Interviewer: The target is the cell division protein ZapA from a Bacillota bacterium: MGEDRNKVNVRIFGEEYTLKGRANPEYIKEIAHYVDAIMQEIKERNPKLASTQVAVLAAVNIADLYFTSRWNEKGWAAREKGDDKPEGGEE

The starting binder is a nanobody: EVQLVESGGGLVQAGGSLGLSCSASGLRVSVATTGWYRQAPGKQREFVARINGFGITGYADTVKGRFTISRDNAKNTVYLQMNSLKPEDTAVYYCSSRLVLFSEYWGQGTLVTVSS

Where do they meet?

Designer: On a mostly helical surface spanning target Tyr34 to Asn72, numbering each chain sequentially. The structures and binding changes here are computed predictions, not observations. Substituted residues are always the nanobody's, and the partners they touch are ZapA's.

Interviewer: In CDR3, Leu99 rests against Glu41, Ile42 and Asn61, and Tyr105 hydrogen-bonds to Arg45. How does the L99T/Y105L mutant bind compared with the start?

Designer: More weakly, by prediction. Thr99 only grazes Asn61, and Leu105 has no steady partner, so lost packing probably matters. The parent sequence, our best so far, changes only when a mutant beats it.

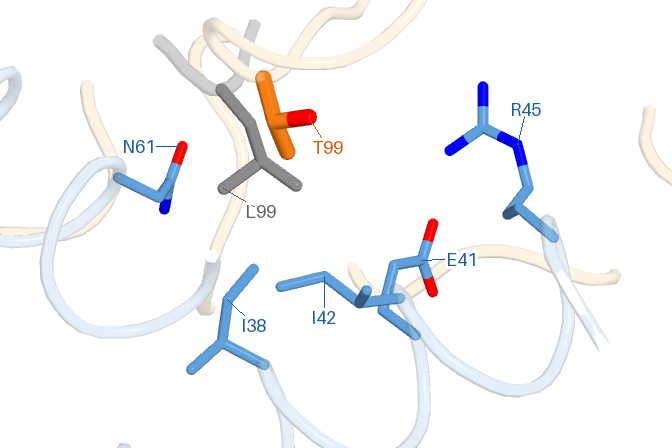
L99T near target Glu41, Ile42 and Asn61, with the old side chain gray, the new orange and target residues blue. Only one of the repeated predictions is pictured each time, with dashes for its possible hydrogen bonds; a bond that most other predictions lack is treated as absent in the text.

Interviewer: Leu27 in CDR1 skims Glu41 and Arg45, and Ile56 in CDR2 touches Ser69. Does L27D/I56L improve recognition?

Designer: No, predicted recognition is about the same. Leu56 adds Thr68 as the pose shifts. Asp27 pairs with Arg45 but sits near Glu41, so attraction and repulsion may cancel.

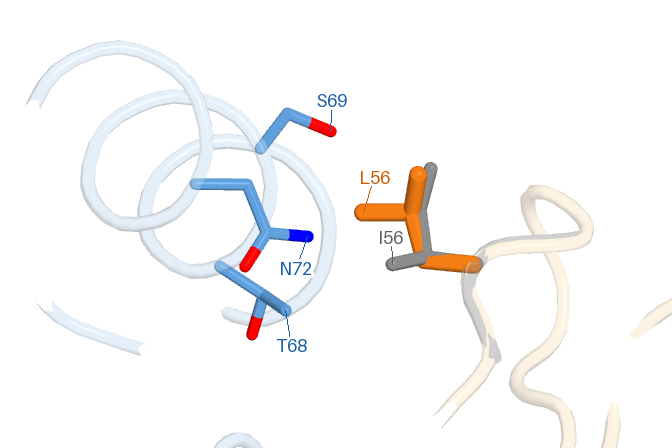
I56L beside target Thr68, Ser69 and Asn72.

Interviewer: In CDR3, Val100 meets Asn61 and Asp64, while Phe102 covers Ile42, Arg45 and Leu57. Does V100L/F102V leave ZapA more firmly bound?

Designer: Yes, more firmly in the model, making this the parent sequence. Both positions keep their partners, but the pose shifts, bringing binder Leu99 against target Ile38. Redistributing bulk may seat the loop better, though neither substitution can be credited alone.

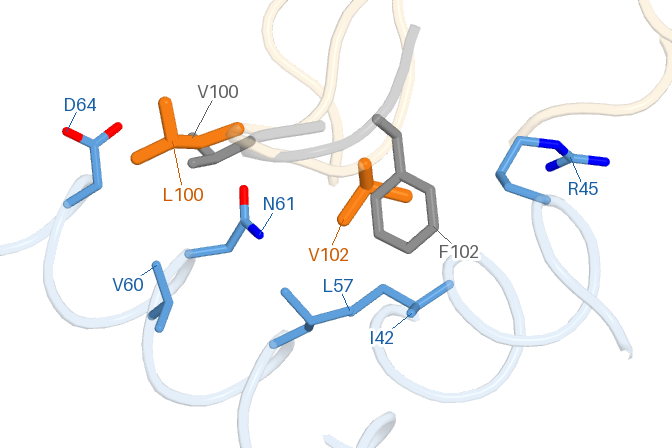
F102V and V100L with target Ile42, Arg45, Leu57, Asn61 and Asp64.

Interviewer: In CDR2, Gly53's backbone hydrogen-bonds to Tyr34, and Phe54 lies against Tyr34 and Leu65. Is G53Y/F54W likely to strengthen binding?

Designer: No, it is predicted to weaken it. Tyr53 trades that bond for contacts with Asn61, Ile62 and Leu65, while Trp54 keeps the same partners. Two large rings may force the accompanying shift in pose.

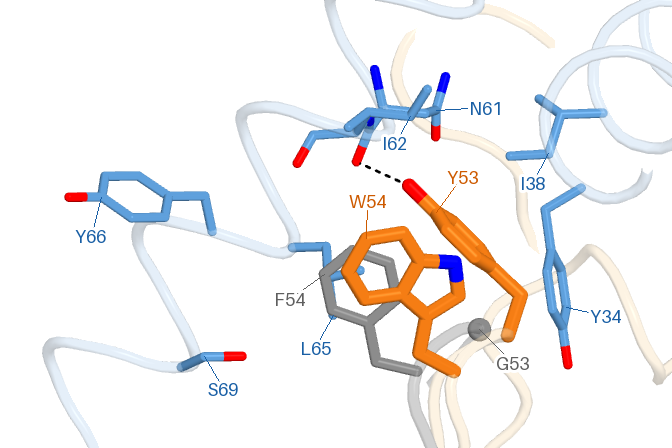
G53Y and F54W near target Tyr34, Asn61, Ile62 and Leu65.

Interviewer: In CDR3, Leu101 hardly reaches Leu57 and Val60, and Ser103 touches Arg45. How does L101F/S103P compare with the parent sequence?

Designer: It is predicted to bind more tightly, and both substitutions carry forward. Phe101 settles onto Leu57 and Val60, while binder Ser97 and the Pro103 backbone gain hydrogen bonds to Arg45. Binder Val102 leaves Ile42 and Leu57. The ring plausibly covers the hydrophobic patch better while proline steadies the loop.

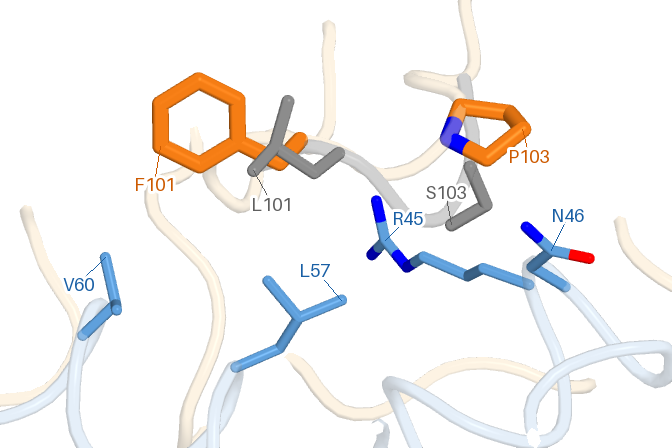
L101F and S103P with target Arg45, Leu57 and Val60.

Interviewer: Val31 in CDR1 nestles among Tyr34, Ala37, Ile38 and Glu41, and Tyr105 leans on Arg45. Does V31L/Y105S improve recognition?

Designer: No, predicted recognition worsens greatly. Leu31 keeps those neighbours, but Ser105 loses steady contact and binder Arg28 loses hydrogen bonds to Gln40 and Glu41. The larger leucine may displace CDR1.

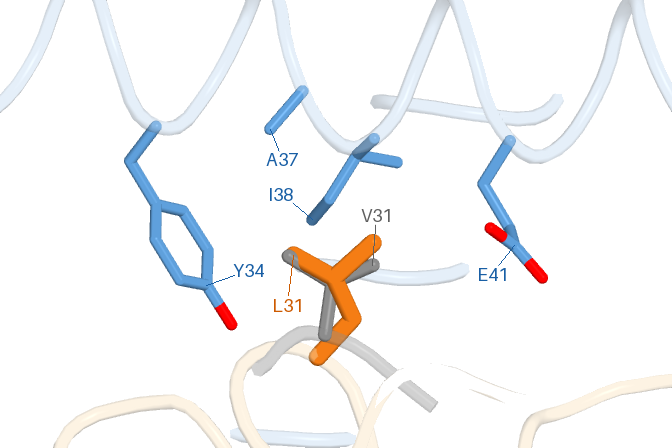
V31L among target Tyr34, Ala37, Ile38 and Glu41.

Interviewer: Phe54 touches Tyr34 and Leu65, Gly58 in CDR2 grazes Trp76 and Glu80, and Val102 meets Arg45. Does F54L/G58N/V102F hold ZapA more firmly?

Designer: No, far less firmly in the model. Leu54 keeps only Leu65, Asn58 bonds to Asn72, and Phe102 regains Ile42 and Leu57. Binder Gly53 and Ser97 lose backbone hydrogen bonds, which may outweigh those gains.

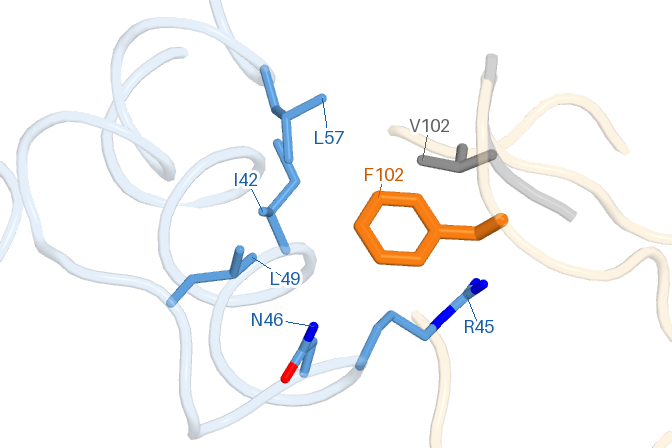
V102F near target Ile42, Arg45 and Leu57.

Interviewer: Asn52 in CDR2 touches Leu65, Ile56 touches Ser69, and Pro103 bonds to Arg45. Is N52T/I56S/P103S likely to strengthen binding?

Designer: No, weaker binding is expected. Thr52 adds Trp76, but Ser56 disengages, and binder Ser103 and Ser97 lack the hydrogen bonds to Arg45. Proline may have been organizing them.

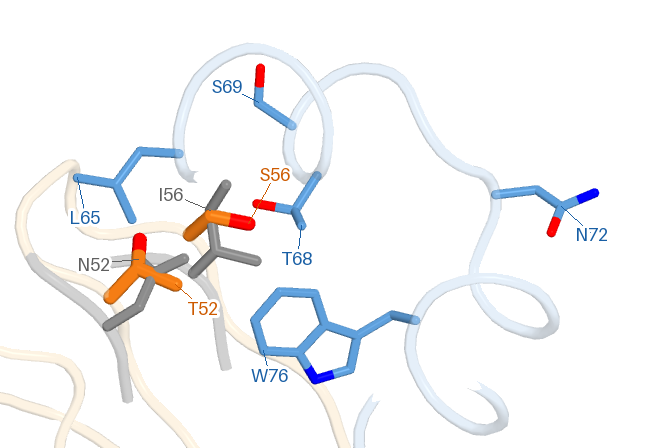
N52T and I56S near target Leu65, Ser69 and Trp76.

Interviewer: Leu27 skims Glu41 and Arg45, Gly53 bonds to Tyr34, and Phe54 contacts Tyr34 and Leu65. Describe how L27P/G53P/F54L binds.

Designer: More tightly, by prediction, so it becomes the parent sequence. Pro27 stays peripheral, while Pro53 and Leu54 sit against Leu65 and give up Tyr34. The contacts don't explain the gain, though the prolines might favor the bound loop shapes.

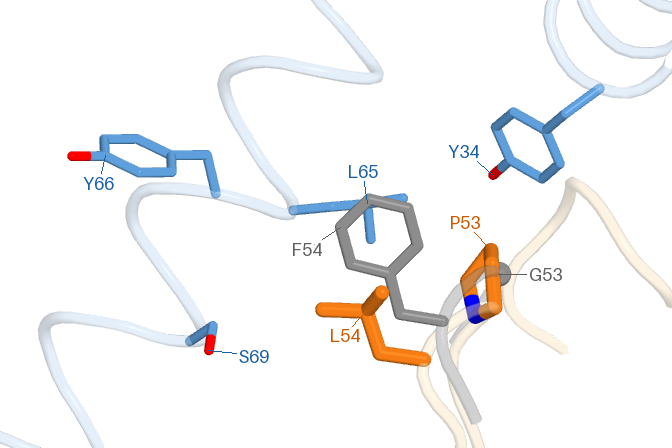
F54L and G53P beside target Tyr34 and Leu65.

Interviewer: Pro27 brushes Glu41 and Arg45, Leu100 holds Asn61 and Asp64, and Val102 touches Arg45. Does P27L/L100Q/V102F improve recognition?

Designer: No, computed recognition is much worse. Leu27 stays marginal and Phe102 adds Ile42, but Gln100 loses close packing and the backbone bond to Asn61, possibly loosening CDR3.

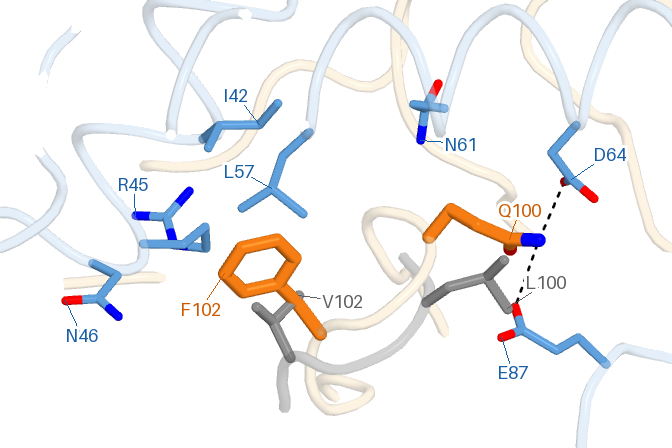
V102F and L100Q with target Ile42, Arg45, Asn61 and Asp64.

Interviewer: With Leu100 on Asn61 and Asp64, and Tyr105 on Arg45, I'm curious whether L100P/Y105E grips more firmly.

Designer: No, the predicted grip is far weaker. Both keep their contacts, yet binder Val102 and Pro103 no longer lie against Arg45. A reshaped loop may be responsible.

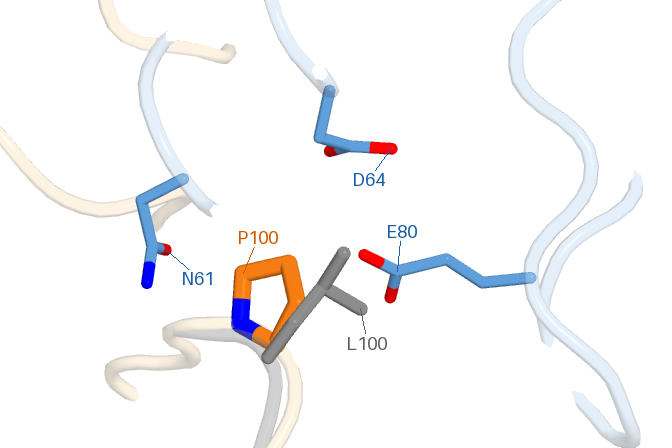
L100P beside target Asn61 and Asp64.

Interviewer: Leu99 sits among Ile38, Glu41, Arg45 and Asn61, and Leu100 meets Asn61 and Asp64. Is L99F/L100K likely to strengthen binding?

Designer: No, predicted binding falls sharply. Phe99 keeps those partners and Lys100 forms salt bridges with Asp64 and Asp83, but binder Arg28 loses its links to Gln40 and Glu44. The new charge pairs apparently cannot compensate.

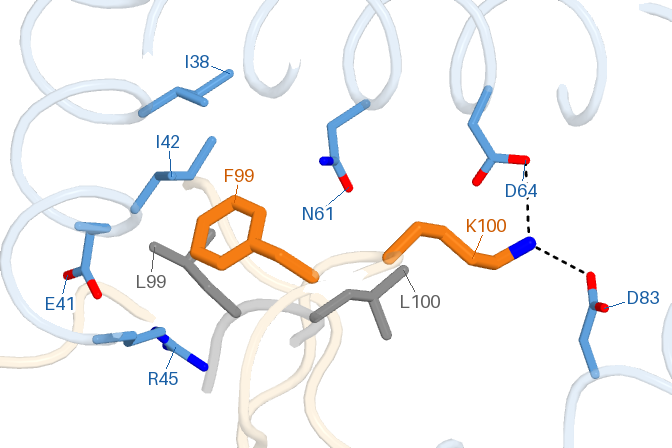
L99F and L100K with target Ile38, Asn61, Asp64 and Asp83.

Interviewer: Leu54 rests on Leu65, and Pro103 bonds to Arg45. How does L54N/P103A compare with the parent sequence?

Designer: It binds far more weakly in the model. Asn54 finds no steady partner, and Ala103 touches Arg45 without the bond. Lost hydrophobic contact and a looser CDR3 could both contribute.

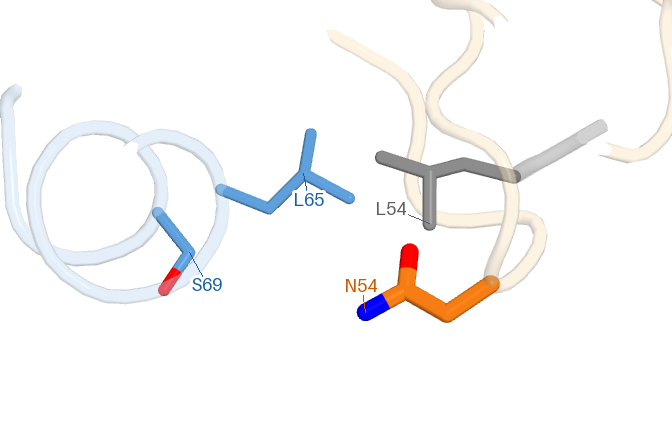
L54N near target Leu65 and Ser69.

Interviewer: Pro27 grazes Glu41 and Arg45, and Ile56 meets Ser69. Does P27R/I56H improve recognition?

Designer: No, predicted recognition drops steeply. His56 keeps Ser69 and Arg27 pairs with Glu41, but binder Arg28 loses hydrogen bonds to Gln40 and Glu41. The adjacent arginines may compete.

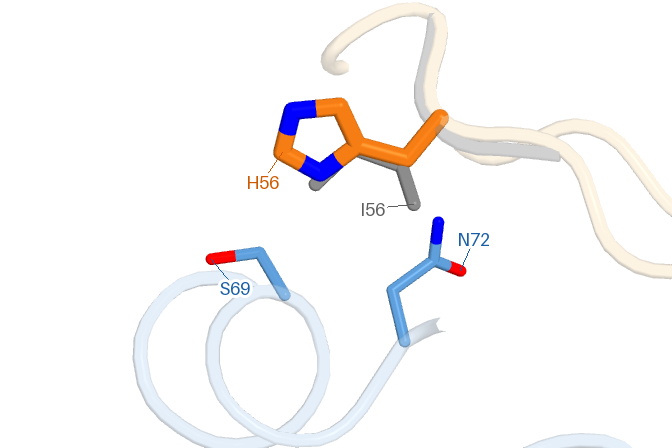
I56H beside target Ser69 and Asn72.

Interviewer: Ser30 in CDR1 brushes Tyr34, and Leu99 contacts Ile38, Glu41, Arg45 and Asn61. Does S30G/L99Q leave ZapA more firmly bound?

Designer: No, far less firmly by prediction. The mutant cannot be placed reliably, so its contacts are unknown. Polar glutamine may suit leucine's niche poorly.

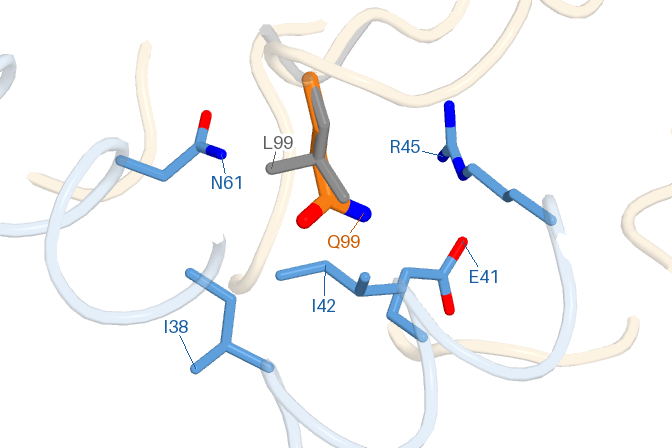
L99Q overlaid on the parent pose, near target Ile38, Glu41, Arg45 and Asn61.

Interviewer: Ser97 in CDR3 bonds to Arg45 through backbone and side chain, and Leu99 fills that same niche. Is S97Y/L99N likely to strengthen binding?

Designer: No, much weaker binding is expected, again without a trustworthy pose. Losing both the small hydrogen-bonding serine and the hydrophobic leucine is a plausible cause.

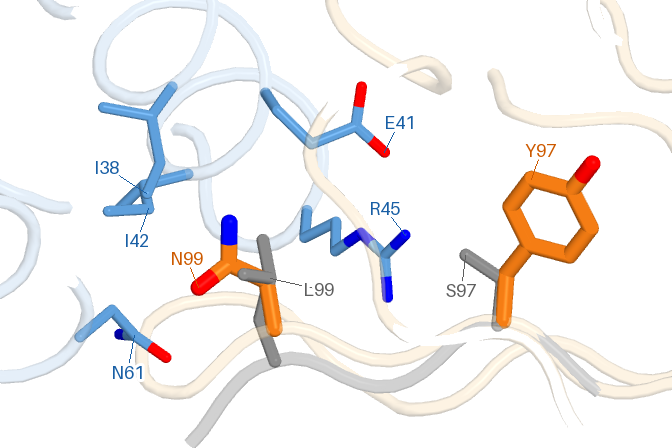
L99N and S97Y overlaid on the parent pose, near target Ile38, Arg45 and Asn61.

Interviewer: Leu99 spans Ile38, Glu41, Arg45 and Asn61, and Phe101 covers Leu57 and Val60. How does L99T/F101Y bind?

Designer: Far more weakly than the parent sequence, as modelled. Thr99 retains only Arg45, and Tyr101 only Val60. Threonine seems too short, and tyrosine's hydroxyl may suit the nonpolar patch poorly.

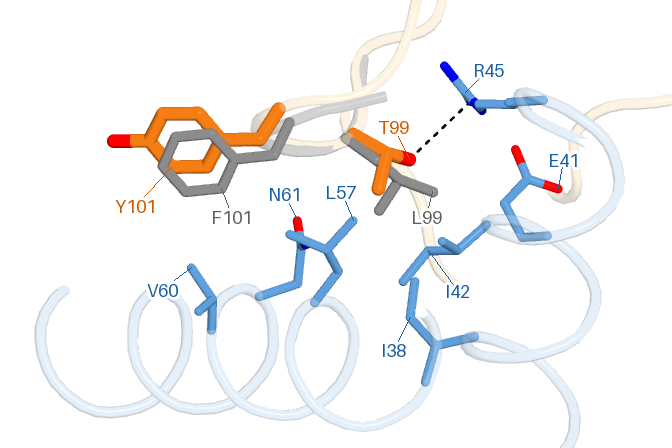
L99T and F101Y with target Ile38, Arg45, Leu57 and Val60.

Interviewer: Pro27 skims Glu41 and Arg45, and Ser97 bonds to Arg45. Does P27W/S97Y improve recognition?

Designer: No, computed recognition worsens greatly. Trp27 lies against Glu41 and Arg45, but Tyr97 loses the hydrogen bonds, and binder Arg28 its salt bridge to Glu41. The rings probably disrupt this polar network.

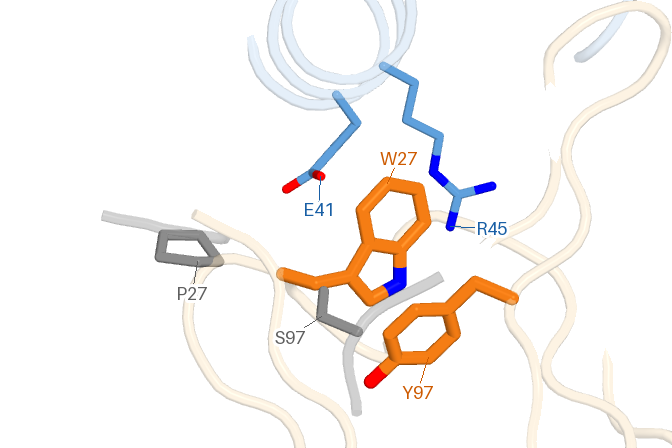
P27W and S97Y beside target Glu41 and Arg45.

Interviewer: Which design is best overall?

Designer: The one carrying L27P, G53P, F54L, V100L, L101F, F102V and S103P, predicted to bind far better than the start, with a confidently modelled interface: EVQLVESGGGLVQAGGSLGLSCSASGPRVSVATTGWYRQAPGKQREFVARINPLGITGYADTVKGRFTISRDNAKNTVYLQMNSLKPEDTAVYYCSSRLLFVPEYWGQGTLVTVSS

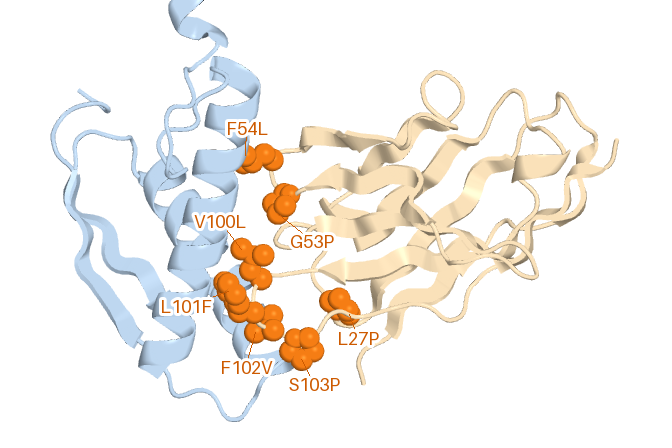
The final complex, with ZapA pale blue, the nanobody pale orange and side chains differing from the start as orange spheres.

Interviewer: What does ZapA want from a binder?

Designer: The substitutions come in groups, so individual preferences are inferred. In CDR3, the predictions favor Leu99 between target Ile38 and Asn61, Leu100 against Asn61 and Asp64, and Phe101 over Leu57 and Val60. Around target Arg45, they favor the binder's small, hydrogen-bonding Ser97, compact Val102, rigid Pro103 and aromatic Tyr105.

In CDR1, they favor Pro27 beside a positive Arg28 that reaches target Gln40, Glu41 and Glu44, with small, hydrophobic Val31 nearby. In CDR2, they favor nonpolar Pro53 and Leu54 on target Leu65, and an aliphatic residue at 56 on Ser69.

They disfavor polar replacements at binder positions 54, 99 and 100, and large rings at 53, 97 and 102. Above all, they argue against adding a salt bridge or extra bulk at the expense of the bonds around binder Arg28 and target Arg45.